The target is the uncharacterized protein YgaC from Escherichia coli O6:H1.

Target sequence: MYLRPDEVARVLEKVGFTVDVVTQKAYGYRRGENYVYVNREARMGRTALVIHPTLKERSSTLAEPASDIKTCDHYQQFPLYLAGERHEHYGIPHGFSSRVALERYLNGLFGEAS

Starting minibinder sequence: SETELEALQAELRRQRRWIEAFKRAADRSGLKGPAEQRAFLREMQRQARDLERRVARQAIREAAQ

Predicted complex (target, then binder):
Amino acid sequence: MYLRPDEVARVLEKVGFTVDVVTQKAYGYRRGENYVYVNREARMGRTALVIHPTLKERSSTLAEPASDIKTCDHYQQFPLYLAGERHEHYGIPHGFSSRVALERYLNGLFGEAS
Amino acid sequence: SETELEALQAELRRQRRWIEAFKRAADRSGLKGPAEQRAFLREMQRQARDLERRVARQAIREAAQ
């Protein structure tokens, strides 16, 4: 019962992110210096939001991630996962069950839009 | 609170922004070549046209209330 990827994108736009790139696997969204991905492959939404790995500790105080990492060769704004066999880019995946919960998370992690 | 028509219109604007973002950087789309890129674009455009029809129907419905 997670928000689907397109719904996650809707909430991102509500809090001031704008779409940067669209690929088969991802929407890249930017707000100032902050960048996130929407995982279009997350059909049921559990891994629909992917945040930058440097935010993992701060993010964990706000929400539990869906798993330790999510790799994708389309997350080109994020670092490469060099410990892995394929050296793909990576982030930290999250899923949310309501627009209010996601909006609160984004405001907590990135601050409110001005 | 936001009306159903306003919500559909916002969705349409979002899909149009996705189409423009794809066109701007289709070579970075992760698709194998021009034929796949055109097919992906055509599907995005088809979805946007479908949504345009939904917006029109909802506008008529709300105007009748």

Every structure and binding effect described here is computed, not measured.

## Mutant 1: p.Arg17His

What does p.Arg17His do in the binder's first helix?

Prediction: The modelled interaction gets weaker. Binder Arg17 forms a salt bridge with target Glu13, whereas histidine only grazes target Val19. The shorter, mostly neutral side chain probably cannot replace that charge pair. The starting design remains the current lead.

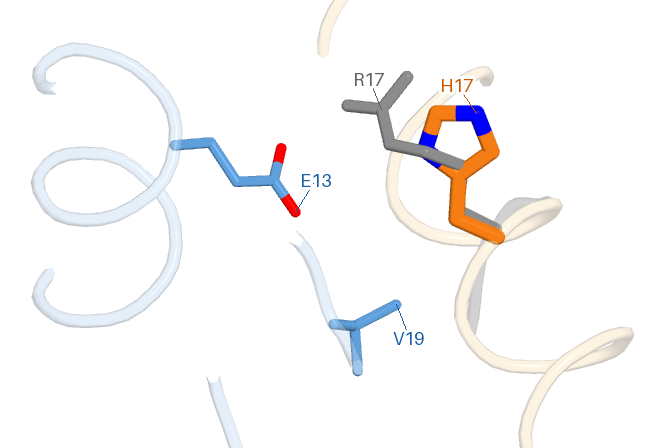
p.Arg17His with target Glu13 and Val19; the old side chain is gray, the new one orange and target residues blue. Here and below, any dashes link polar atoms that lie close in one sampled model; a bond that most other predictions lack is treated as absent in the text.

## Mutant 2: p.Gly30Leu

How does the binder's loop respond to p.Gly30Leu?

Prediction: Predicted binding is essentially unchanged. Gly30 makes marginal contact with target Gln24 and His74. Leucine rests against target His74 and Gln76 and forms a backbone hydrogen bond to His74. These added contacts bring no clear benefit, and glycine stays.

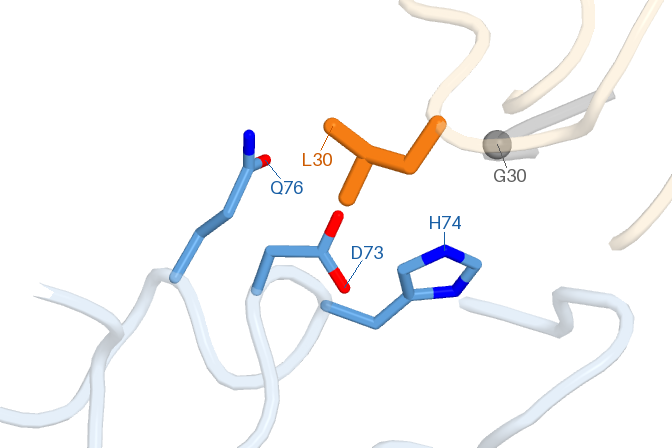
p.Gly30Leu with target Asp73, His74 and Gln76.

## Mutant 3: p.Ala7Gln

What follows from p.Ala7Gln, early in the first helix?

Prediction: The mutant is about level with the current lead by the score. Neither residue holds a steady contact with the target, which may explain the indifference despite some new packing elsewhere. The change is not kept.

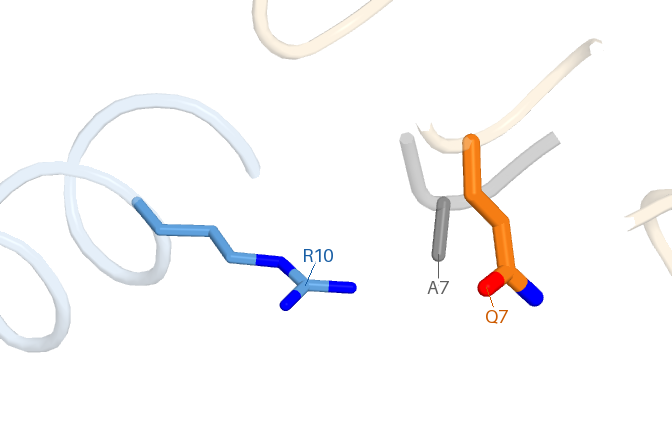
p.Ala7Gln with target Arg10.

## Mutant 4: p.Glu11His

How does p.Glu11His, one helical turn further along, fare?

Prediction: Predicted binding is improved. Glu11 lightly brushes target Arg10, and histidine instead brushes target Asp6. Elsewhere, binder Trp18 gains packing with target Ala9, and binder Phe40 with target Arg40. Removing a negative charge near Asp6 may help, though such faint contacts leave the cause uncertain. This mutant becomes the current lead.

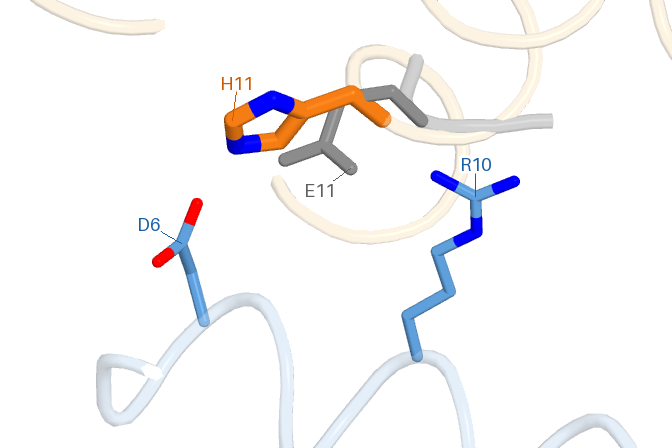
p.Glu11His with target Asp6 and Arg10.

## Mutant 5: p.Ser29Asn

What happens when p.Ser29Asn puts an amide in the loop?

Prediction: The modelled interaction gets much weaker. Ser29 skims target Thr23, Gln24 and His74, while asparagine skims Val21, Thr23 and Gln76. Binder Arg14 now lies near the like charge of target Arg10, and binder Trp18 loses target Ala9. The larger side chain may shift the binder's seating, but its own contacts do not explain so large a drop. Serine stays.

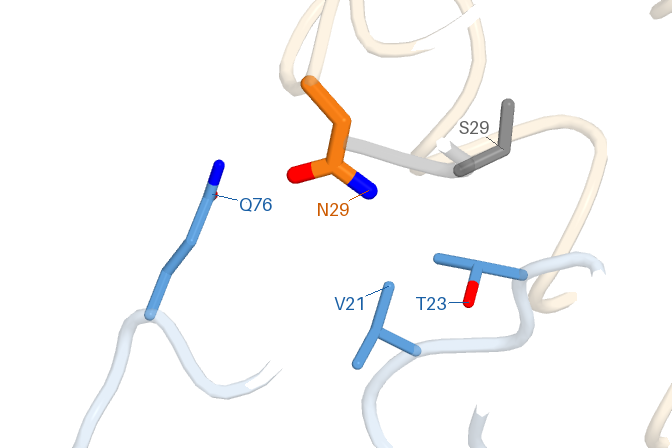
p.Ser29Asn with target Val21, Thr23 and Gln76, the old binder overlaid on the new pose.

## Mutant 6: p.Phe22Gln

What is the effect of p.Phe22Gln in the first helix?

Prediction: The mutant is far inferior by the score. Binder Phe22 packs against Val22 on a target strand. With glutamine, the binder cannot be placed reliably, so its contacts are uncertain. A polar amide is probably a poor substitute for a ring covering this nonpolar spot. Phenylalanine is retained.

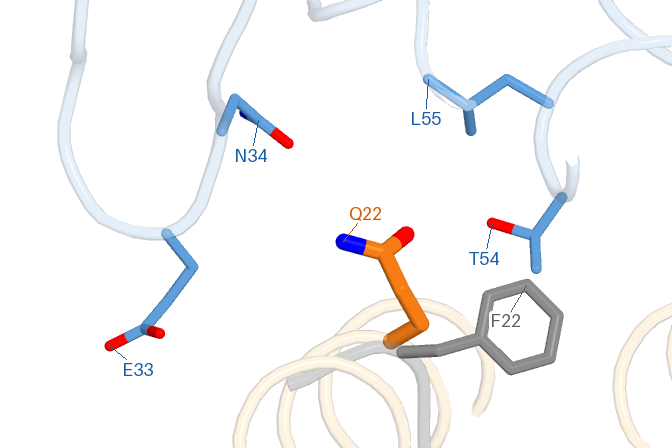
p.Phe22Gln with target Glu33, Asn34, Thr54 and Leu55, the old binder overlaid on the new pose.

## Mutant 7: p.Trp18Ile

What comes of p.Trp18Ile, which puts a smaller nonpolar residue in the first helix?

Prediction: Predicted binding is about the same. Trp18 lies against target Asp6, Ala9, Val19, Val22 and Tyr27 and hydrogen-bonds to Tyr29. Isoleucine keeps only Val22 and Tyr27. Binder Arg14, however, gains a salt bridge to target Asp6 and a hydrogen bond to its backbone, which may offset the losses. The current lead keeps tryptophan.

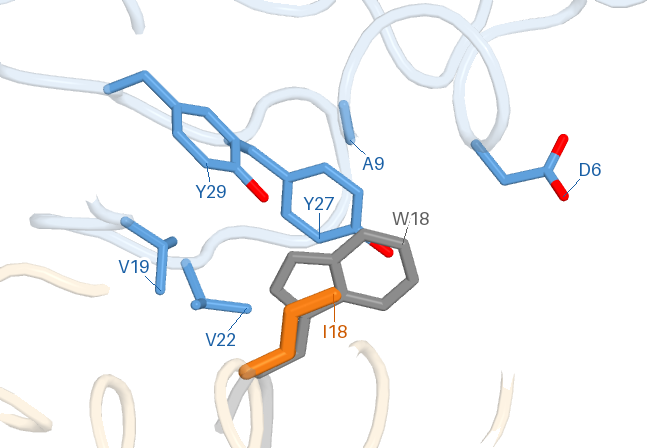
p.Trp18Ile with target Asp6, Ala9, Val19, Val22, Tyr27 and Tyr29.

## Mutant 8: p.Ala25Asn

How does p.Ala25Asn, late in the first helix, compare?

Prediction: The modelled interaction gets slightly stronger. Ala25 scarcely reaches target Val21, whereas asparagine hydrogen-bonds to the backbone of target Asp20. Binder Arg28 also gains packing with Val21. The new bond plausibly helps, perhaps tempered by binder Arg14 and Arg28 approaching target Arg10 and Arg30, respectively. Asn25 joins His11 in the current lead.

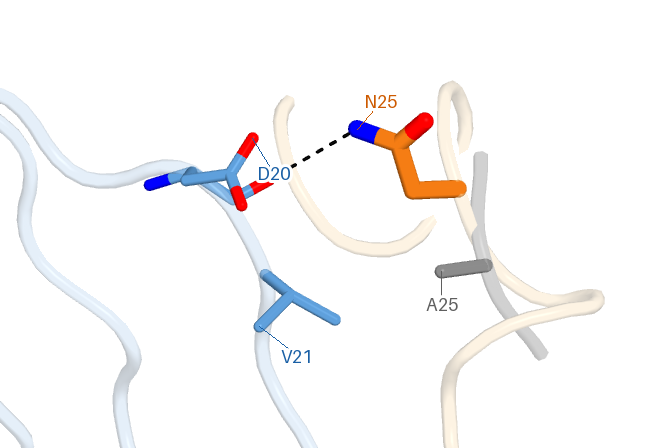
p.Ala25Asn with target Asp20 and Val21.

## Mutant 9: p.Leu31His

What does p.Leu31His do in the loop?

Prediction: The mutant roughly ties with the current lead by the score. Both leucine and histidine sit against Gln24 in a target loop, suggesting that this contact does not need a strictly nonpolar partner. Leucine stays.

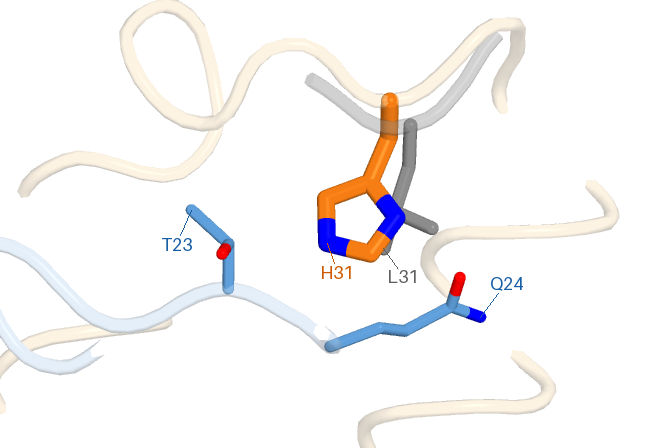
p.Leu31His with target Thr23 and Gln24.

## Mutant 10: p.Asn25Ile

What happens when p.Asn25Ile exchanges the amide for a branched hydrocarbon?

Prediction: Predicted binding is reduced. Isoleucine packs against target Val21 but gives up the hydrogen bond to the target's Asp20 backbone. Binder Arg28 also loses its salt bridge with Asp20, and new hydrogen bonds from binder Arg24 and Ser29 apparently do not compensate. Taken with alanine, this suggests that polar bonding to the strand matters more here than bulk. Asn25 is retained.

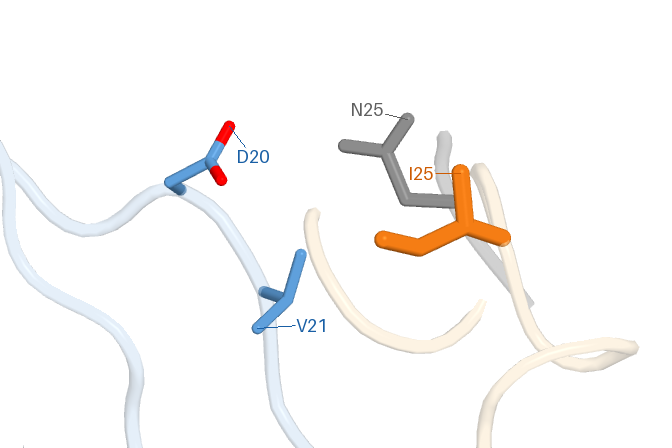
p.Asn25Ile with target Asp20 and Val21.

## Mutant 11: p.Trp18Val

How does the first helix respond to p.Trp18Val?

Prediction: The mutant is inferior by the score. Valine holds on to target Val22 and Tyr27 but loses Asp6, Val19 and the hydrogen bond to Tyr29. Isoleucine keeps the same partners without a penalty, so those losses alone are no explanation. Valine may fill the site less well, although the two are tested in different leads. Tryptophan stays.

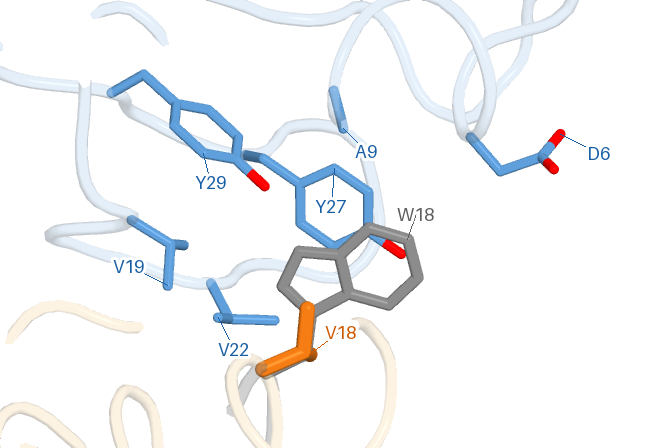
p.Trp18Val with target Asp6, Ala9, Val19, Val22, Tyr27 and Tyr29.

## Mutant 12: p.Arg14Thr

What follows from p.Arg14Thr in the first helix?

Prediction: Predicted binding is greatly improved. Arg14 lies against Arg10 and Glu13 on a target helix, forming a salt bridge with Glu13 but placing its positive charge beside Arg10. Threonine hydrogen-bonds to Glu13 and packs against target Asp6. Binder His11 gains a hydrogen bond to Asp6, while binder Ala10 and Arg17 gain packing with Arg10 and Glu13, respectively. A small, neutral residue probably relieves repulsion and lets the helices fit more closely. Thr14 enters the current lead.

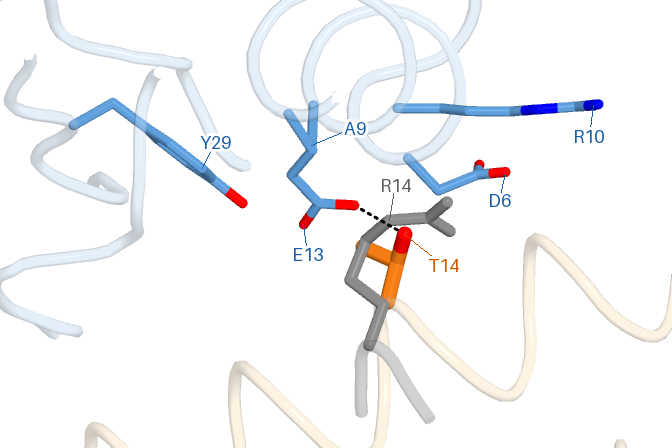
p.Arg14Thr with target Asp6, Ala9, Arg10, Glu13 and Tyr29.

## Mutant 13: p.Trp18Ile

How does p.Trp18Ile fare with Thr14 and Asn25 in the binder?

Prediction: Predicted binding is again essentially unchanged. Isoleucine retains target Val22 and Tyr27, losing Pro5, Asp6, Ala9, Val19 and the bond to Tyr29. Binder Arg14 is no longer present to compensate, so adequate nonpolar packing on Val22 and Tyr27 seems a likelier explanation for both isoleucine results. The change is not kept.

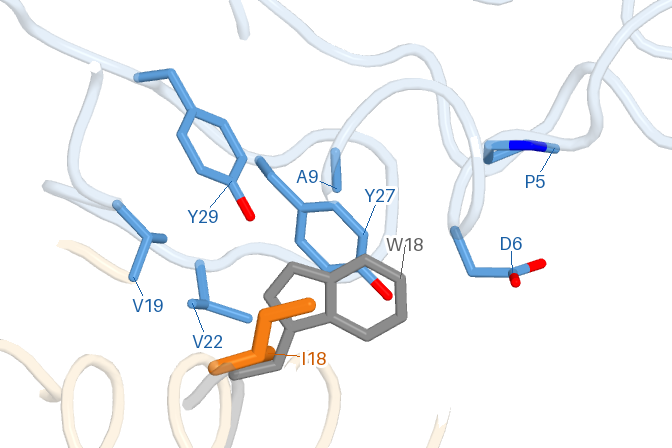
p.Trp18Ile with target Pro5, Asp6, Ala9, Val19, Val22, Tyr27 and Tyr29.

## Mutant 14: p.Phe40Leu

What is the effect of p.Phe40Leu in the binder's second helix?

Prediction: The modelled interaction gets slightly weaker. Phe40 rests on target Val22, Gln24 and Arg40, whereas leucine only grazes Thr23, Gln24 and Arg40. The ring probably spans this surface better, and a new salt bridge from binder Glu43 to target Arg40 may soften its loss. Phenylalanine stays.

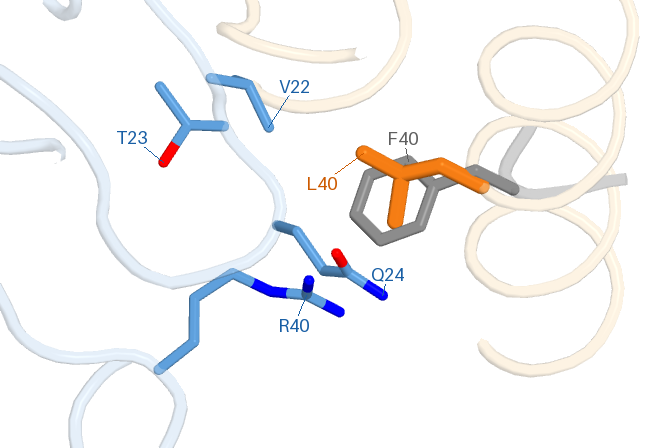
p.Phe40Leu with target Val22, Thr23, Gln24 and Arg40.

## What YgaC wants from a binder

The best design of the series carries p.Glu11His, p.Arg14Thr and p.Ala25Asn, and is far superior to the start by the score. Its interface is modelled with confidence.

Final sequence: SETELEALQAHLRTQRRWIEAFKRNADRSGLKGPAEQRAFLREMQRQARDLERRVARQAIREAAQ

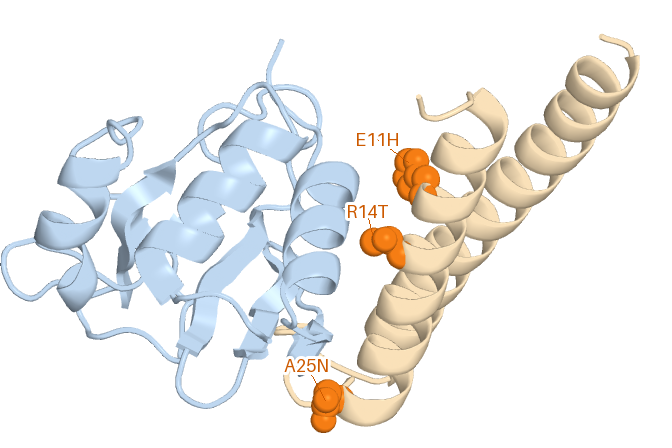
The final complex, with the target pale blue, the binder pale orange and side chains that differ from the start as orange spheres.

The predictions favor nonpolar cover around target Val22, supplied by binder positions 18, 22 and 40. Phenylalanine is strongly preferred to glutamine at 22 and slightly preferred to leucine at 40. Position 18 accepts tryptophan or isoleucine, while valine appears too small.

Facing target Asp6, Arg10 and Glu13, they favor histidine over glutamate at binder position 11, small, polar threonine at 14, and a salt-bridging arginine at 17. Arginine thus seems useful where it reaches Glu13 without crowding Arg10. At binder position 25, they favor asparagine, which can bond to the target's Asp20 backbone.

Beyond losing those features, the change to avoid on this evidence is asparagine in place of binder Ser29. The changes tried at binder positions 7, 30 and 31 make little difference, and extra contacts alone do not ensure stronger predicted binding.